Side-chain edits to a minibinder against ureidoglycolate hydrolase

The target was ureidoglycolate hydrolase from the Terrabacteria group.

Target sequence: MRQIKFKELSLEAFKQYGSFANMLEPDGYCFEGPVSRFYRDCTQQYLGTGGQASFSLCQIWERPLVIDGGEYHNYCEEAILPLDGDILMYVGPATASEFPPLDEIEVFRVPKGTLVVVNPGVWHFLPFPFQCQKVNILCILPERTYMNDCYVKELEEDDRLEIVLD

Starting binder: MAEEGWFTPEQQAKFDELMDKAVFLKRQARNSKSKKIDKLIRELFGYIREILEAAREGKNEEIDKVLEELKKATEELEKVIKE

Folding the sequences together gives this model.
């Protein structure tokens, strides 16, 4: 089985896939008062022509660190926010074929409370809890994306990758 | 000038048109084994990413510049697919 190591999330390493913001320790423009701070537009998500955003909860449990599929959305970005634990998440550049670019994917550790926004066409899939048993993940997409703008590919065993932690 | 966030109405219309065309061409090419087509698809979606990044940062002149690059890339891909 092909092996892959994870990277820490950084602006330089992630720039070809999307954006992210630490929502627990934000930076940037802030309206500061005596009992509050308001950080405007930590990041933003393109929703395409859809009218409504859908706020979904993805619950993931500990499992073997095997990448066994891929998905993408062409018309919008996807926002992903781990609520209560760190996750491992892979991304890959857009491709002509409906098959993930296995030699070019990268795996990132996304800290709890870091909002990730994945660009249109970027390959990704179900993340993994990082050194914990379960993570609740807020997922934000335009309404009806799962019906109208979601391609999913399952990988045969020979095409799967194992994430190694060292 | 356009306010914070996304696009002027003109920019939005152009981006919507080019996005629809890019996705149509990507779907039309989905079974291609051509390295040239794969490179052009990556360029198309790279320009889409740059437009969205520029919009998030309020860089209006950059949005128009990259919209023109996206237009050229879609025209080149359309030509190559028909070969």
């Amino acid at each position: 089985m092909r092996q892959i190591k994870f990277k820490e999330l950084s602006l330089e390493a992630f720039k070809q896939y999307g954006s992210f913001a630490n929502m627990l320790e934000p930076d940037g423009y802030c309206f500061e008062g005596p009992v509050s701070r308001f950080y405007r537009d930590c990041t933003q998500q393109y929703l395409g022509t859809g009218g409504q955003a859908s706020f979904s909860l993805c619950q993931i449990w500990e499992r073997p660190l095997v990448i066994d599929g891929g998905e993408y959305h062409n018309y919008c970005e996807e926002a992903i926010l781990p609520l209560d634990g760190d996750i491992l998440m892979y991304v890959g550049p857009a491709t002509a074929s409906e098959f993930p670019p296995l030699d070019e994917i990268e795996v990132f550790r996304v800290p709890k409370g870091t909002l990730v926004v994945v660009n249109p066409g970027v390959w990704h899939f179900l993340p993994f809890p990082f050194q914990c048993q379960k993570v609740n993940i807020l997922c934000i997409l335009p309404e009806r994306t799962y019906m109208n703008d979601c391609y999913v590919k399952e990988l045969e065993e020979d095409d799967r990758l194992e994430i190694v932690l060292d | 000038m356009a306010e914070e966030g996304w696009f002027t109405p003109e920019q939005q219309a152009k981006f919507d048109e080019l996005m629809d065309k890019a996705v149509f061409l990507k779907r039309q090419a989905r079974n291609s084994k051509s390295k040239k087509i794969d490179k052009l698809i990556r360029e198309l979606f790279g320009y889409i990413r740059e437009i969205l990044e520029a919009a998030r940062e309020g860089k209006n002149e950059e949005i128009d510049k990259v919209l023109e690059e996206l237009k050229k890339a879609t025209e080149e891909l359309e030509k190559v697919i028909k070969e």

All structures and outcomes below were computed predictions, not experimental measurements.

Mutant 1. The predicted effect of R56K was stronger binding than the starting design. In binder helix 2, Arg56 had formed a salt bridge with target Glu77, touched target Gln44 and hydrogen-bonded to its backbone. Lysine kept all of this and added a bond from its own backbone to Gln44, while binder Gln12 and Asp16 gained bonds to target Thr49. The shorter cation may have let the binder seat better. This mutant became the current lead.

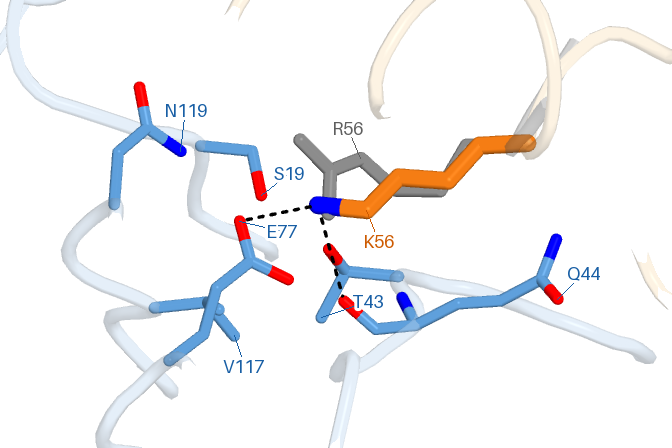
R56K, with the old side chain gray, the new one orange and target residues, including Gln44 and Glu77, blue. Only one of the repeated predictions is pictured each time, with dashes for its possible hydrogen bonds; the text follows the consensus of the predictions, so the two can differ.

Mutant 2. With F45V and K56Y, modelled binding worsened. In helix 2, the binder's Phe45 had covered target Ala94, Pro120 and Gly121, whereas valine reached only Asn119. Tyrosine contacted target Asp41 and Gln44 but gave up lysine's salt bridge, although binder Arg49 now paired with target Glu77. Either the lost ring or the lost charge could have been responsible.

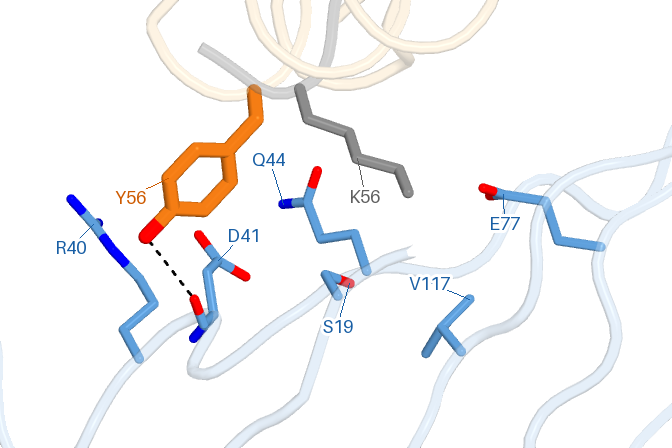
K56Y beside target Asp41, Gln44 and Glu77.

Mutant 3. For L44V, computed binding was essentially unchanged relative to the current lead. Neither leucine nor valine at this helix 2 position made lasting contact with the target, which probably explained the tolerance. The edit was not kept.

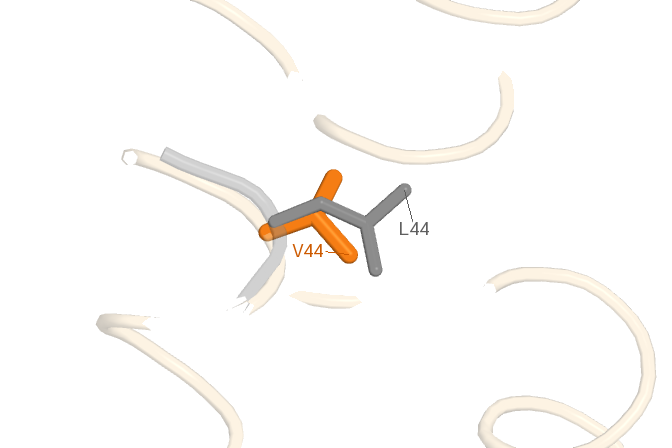
L44V, with no target residue near enough to draw.

Mutant 4. The expected effect of R30K was binding neither clearly stronger nor weaker. Both cations lay against target Glu98 from binder helix 1 without forming a salt bridge, so arginine's guanidinium group seemed to offer nothing special. The current lead stood.

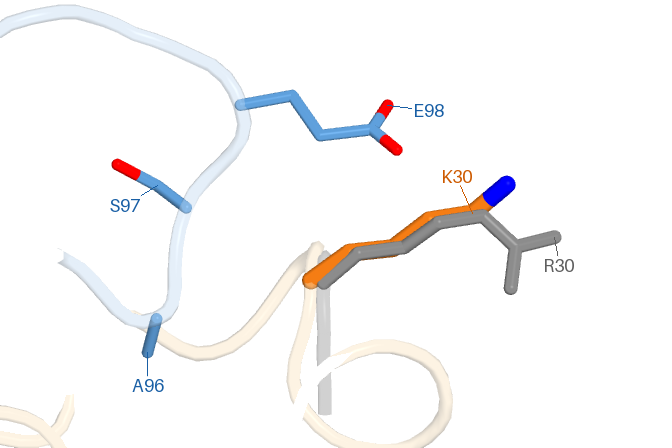
R30K near target Ala96, Ser97 and Glu98.

Mutant 5. With D20R, A29L, I41P and K56E, predicted binding worsened sharply. The binder could not be placed reliably, leaving no new contacts to interpret. Proline may have distorted helix 2 where Ile41 had met target Thr95 and Ala96, and glutamate in place of Lys56 may have repelled target Glu77. Neither effect was separable from the two helix 1 edits.

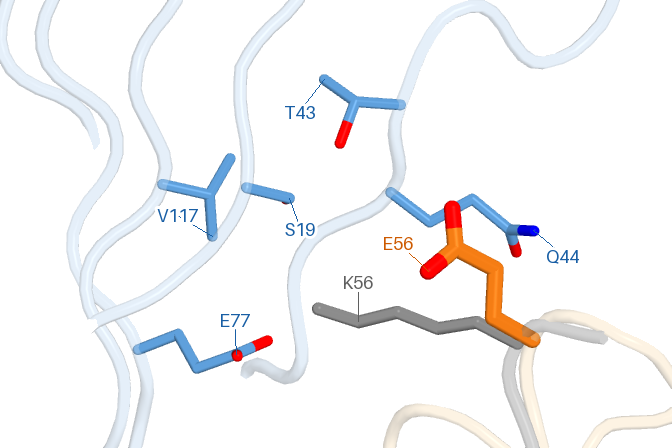
K56E laid onto the earlier design's pose, near target Gln44 and Glu77.

Mutant 6. For M1R, Q12I, R30K and R49M, modelled binding deteriorated greatly relative to the current lead. Isoleucine could not keep binder Gln12's hydrogen bond to target Thr49. Methionine still touched target Gln16 and Asn119 but lacked Arg49's bond to the Gln16 backbone. The binder's loop residue Trp6 also let go of target Gln44 and Gln45. Position 1 made no steady contact and R30K alone had been neutral, so suspicion fell mainly on the other two edits.

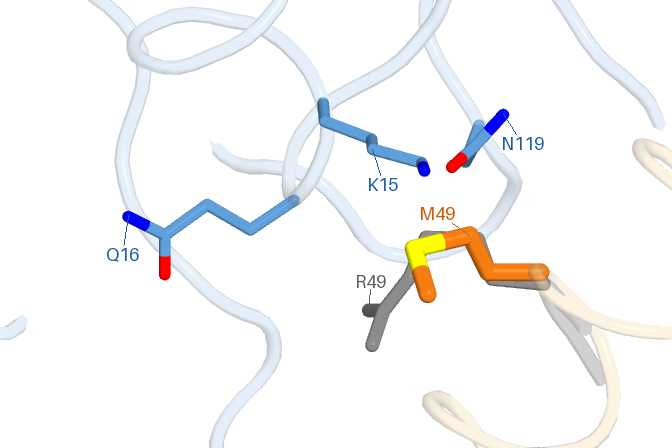
R49M beside target Lys15, Gln16 and Asn119.

Mutant 7. The predicted effect of D20I and V23T was weaker binding. In binder helix 1, Ile20 rested on target Tyr75, which aspartate had only grazed, and Thr23 kept valine's contacts with target Asn74 and Tyr75. Elsewhere, binder Gln12 lost target Thr49 and binder Arg42 lost target Pro93. Burying a hydroxyl in place of a methyl may have been costly, but the edits were not tested apart.

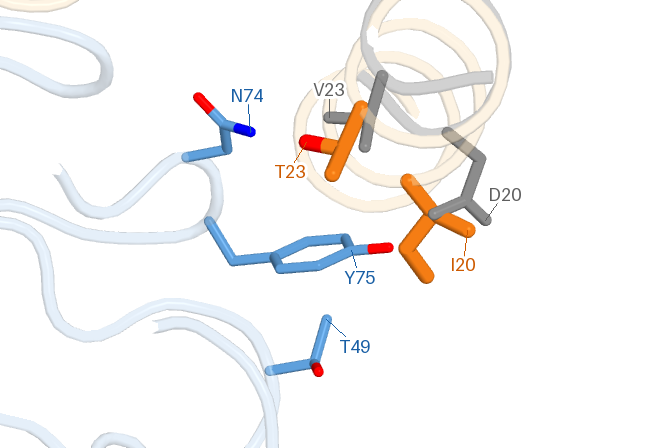
V23T and D20I near target Thr49, Asn74 and Tyr75.

Mutant 8. With K14R, R30A, D38E and L52I, computed binding improved. In binder helix 2, the longer Glu38 kept aspartate's bond to the target Ala96 backbone and added packing against Thr95 and Ala96. Binder Ile52 retained target Tyr46 and Pro120 but no longer touched the charged Glu77. Binder Ala30 still met target Glu98, Arg14 stayed out of the interface, and binder Phe7 gained contact with Tyr46. Better fit at 38 or 52 was plausible, though no edit was isolated. All four entered the current lead, which now had binder Glu53 near the like-charged Glu77.

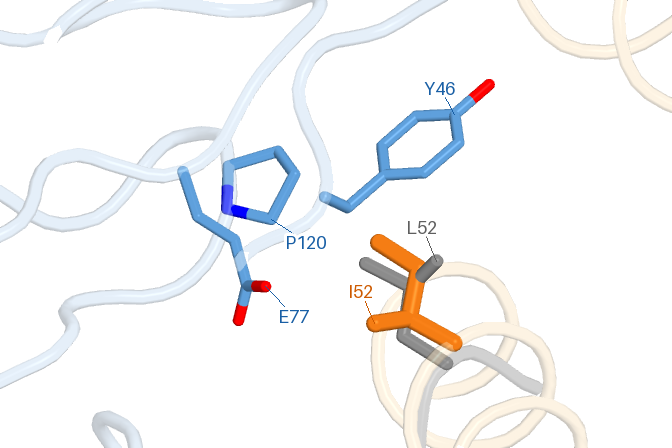
L52I among target Tyr46, Glu77 and Pro120.

Mutant 9. For Q12E, K26R, R27K and R49G, predicted binding stayed about level with the current lead. Binder Arg26 preserved lysine's contacts with target Tyr72 and Asn74 and added a bond to the Thr95 backbone. Binder Glu12 lost the bonds to target Tyr46 and Thr49, Lys27 shed only marginal contacts, and Gly49 merely brushed target Asn119. Gains and losses may have cancelled, and none of the edits was kept.

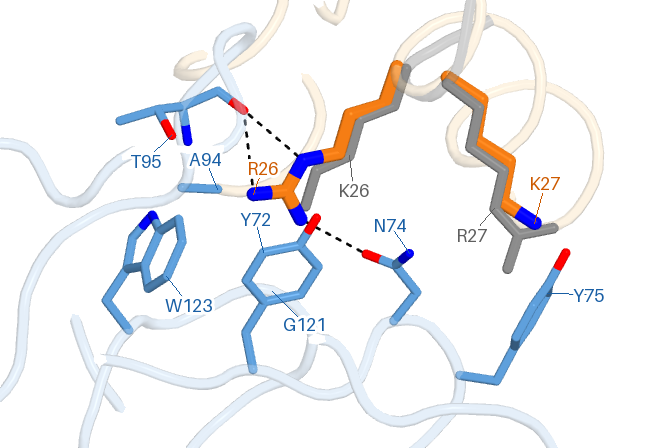
K26R and R27K near target Tyr72, Asn74, Tyr75 and Thr95.

Mutant 10. The expected effect of D20N and A29K was much weaker binding. In the current lead's helix 1, Asp20 had hydrogen-bonded to target Tyr75 and Ala29 had just reached target Ala96. The mutant had no dependable placement, so contacts could not explain the result. Mutant 5 had also changed both positions, suggesting that the acid at 20, the small side chain at 29, or both mattered.

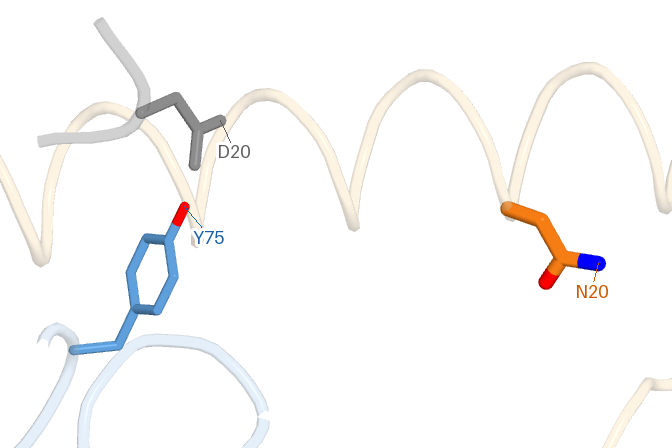
D20N laid onto the earlier design's pose, beside target Tyr75.

Mutant 11. With I41V and R49A, modelled binding improved. Binder Val41 touched both target Thr95 and Ala96, where isoleucine had lately touched only Ala96. Binder Ala49 gave up target Gln16 but kept Asn119. Binder Glu38 gained hydrogen bonds to the side chain and backbone of target Ser97, and binder Glu53 no longer crowded target Glu77. The two smaller side chains may together have let helix 2 settle more closely. Both were carried into the current lead.

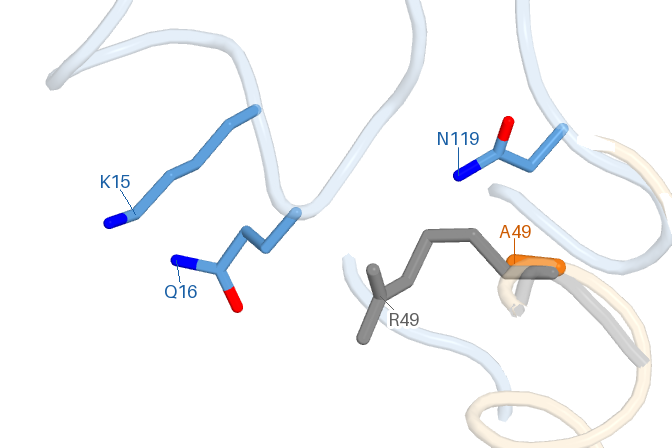
R49A near target Lys15, Gln16 and Asn119.

Mutant 12. For D16L, I37A, I52V and K56I, computed binding fell far below that of the current lead. Binder Leu16 lay against target Gly48 and Thr49 without aspartate's hydrogen bond. Binder Ile56 still touched target Gln44 but lost the bonds to it and the salt bridge to Glu77. The binder's Val52 fell short of target Pro120, while position 37 had hardly been in contact. Removing polar anchors from both helices probably contributed.

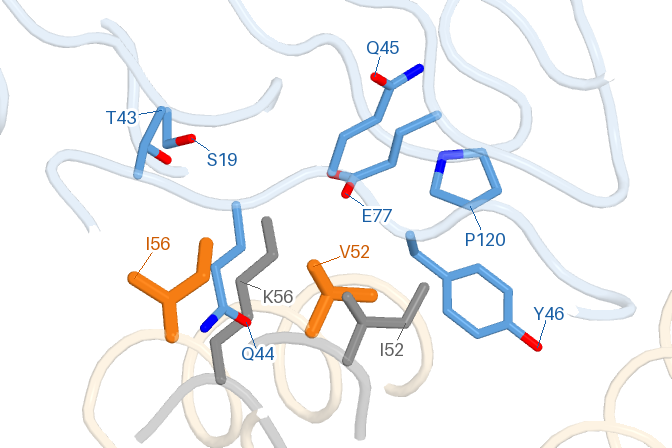
K56I and I52V near target Gln44, Tyr46, Glu77 and Pro120.

Mutant 13. The predicted effect of V23R, E38V, R42K and A49M was far weaker binding. Binder Arg23 left target Asn74 and bonded to the Asn148 backbone. Binder Val38 lost glutamate's hydrogen bonds to target Ala96 and Ser97. Binder Lys42 kept the salt bridge to target Glu104, but not arginine's contact with Pro93 or bond to the Ala94 backbone. Binder Met49 reached target Gln16, and binder Glu53 again neared target Glu77. A loosened grip on the target's Pro93–Ser97 loop was one plausible cause.

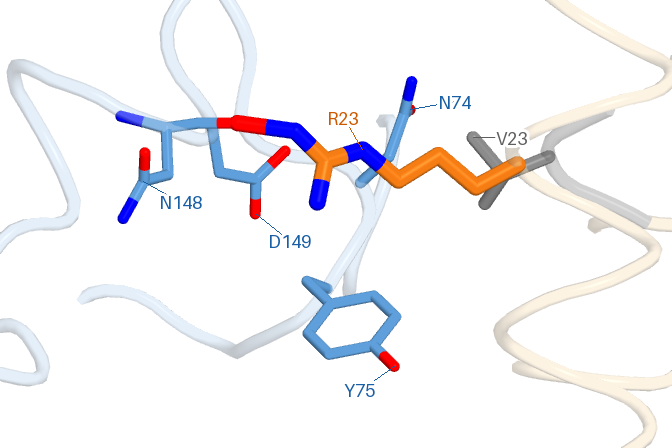
V23R beside target Asn74, Tyr75 and Asn148.

Mutant 14. With R42Y and A49Y, modelled binding worsened. Binder Tyr42 kept target Pro93 and bonded to Gln16, but forfeited the Glu104 salt bridge and the Ala94 bond. Binder Tyr49 bonded to the backbone of target Pro120, while binder Ile48 lost contact with that proline. The new bonds apparently did not repay the lost charge pair and packing.

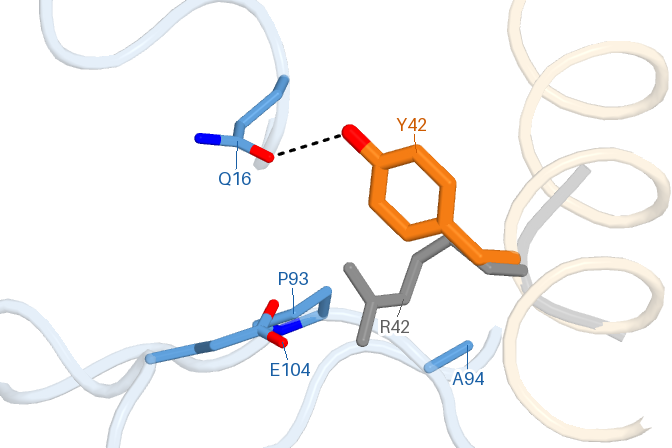
R42Y among target Gln16, Pro93, Ala94 and Glu104.

Mutant 15. For V23I, predicted binding persisted at about the level of the current lead. Isoleucine sat against target Asn74 and Tyr75 as valine had, suggesting room for one more carbon but no reward for it. Valine was retained.

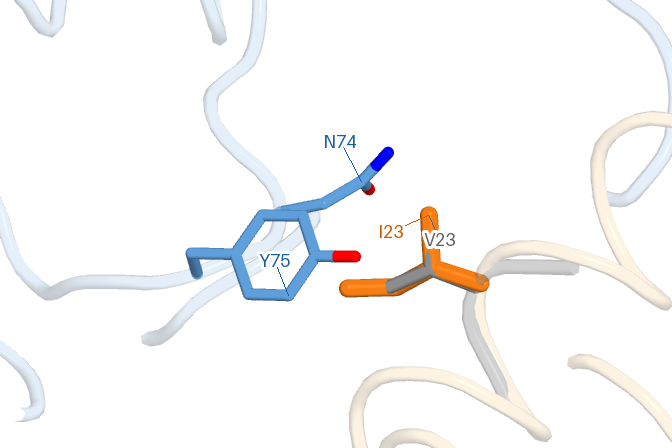
V23I against target Asn74 and Tyr75.

Mutant 16. The computed effect of V23M and I48F was weaker binding. Methionine kept contact with target Asn74 and Tyr75, but nearby binder Lys26 traded its Asn74 bond and Tyr72 packing for a bond to target Tyr72. In helix 2, phenylalanine only skimmed target Asn74 and Pro120, where isoleucine had rested on the proline. Either replacement may have been the wrong shape for this surface.

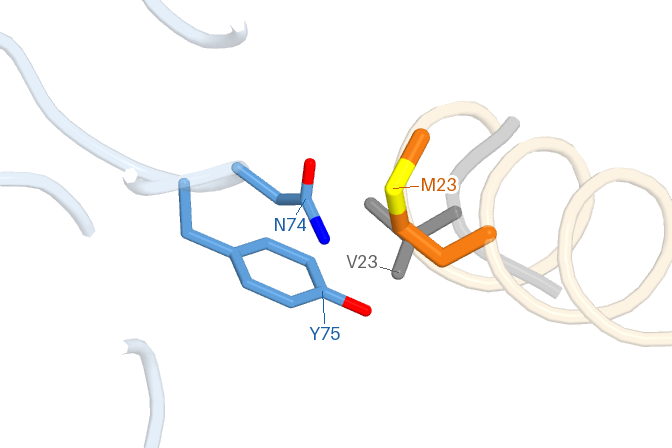
V23M against target Asn74 and Tyr75.

Mutant 11 was the best design overall, carrying K14R, R30A, D38E, I41V, R49A, L52I and R56K. It was predicted to bind far better than the start, with a confidently modelled interface.

Final binder: MAEEGWFTPEQQARFDELMDKAVFLKRQAANSKSKKIEKLVRELFGYIAEIIEAAKEGKNEEIDKVLEELKKATEELEKVIKE

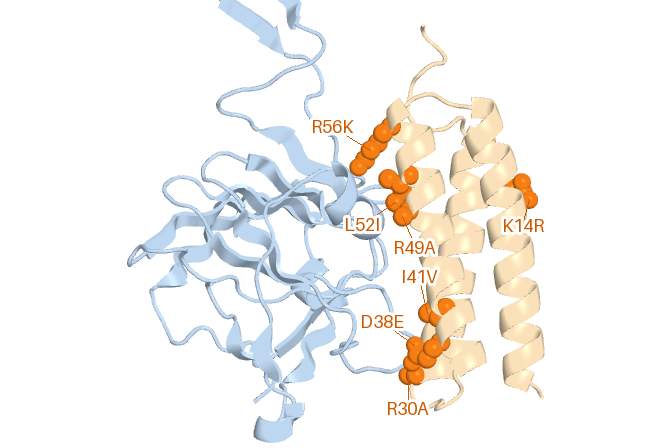
The final complex, with the target pale blue, the binder pale orange and side chains that differ from the start as orange spheres.

The predictions favored a nonpolar center flanked by polar anchors. Binder Trp6, Phe7 and Phe15 gathered at target Tyr46, and binder Phe45, Ile48 and Ile52 at target Pro120. Binder Met19 and a valine or isoleucine at 23 covered target Tyr75. The favored anchors were lysine at 56 for target Gln44 and Glu77, arginine at 42 for target Ala94 and Glu104, glutamate at 38 for target Ala96 and Ser97, and a cation at 26 for target Asn74. Aspartates at 16 and 20 served target Thr49 and Tyr75, and small side chains sufficed at binder positions 30, 41 and 49.

The predictions disfavored designs that removed the binder's charge at 16, 20, 38, 42 or 56, enlarged Ala29 or Ile48, or shrank Phe45 or Ile52. They also disfavored proline at 41, methionine or tyrosine at 49, and polar or long side chains at 23. All these cautions came from combined edits, so each remained an inference.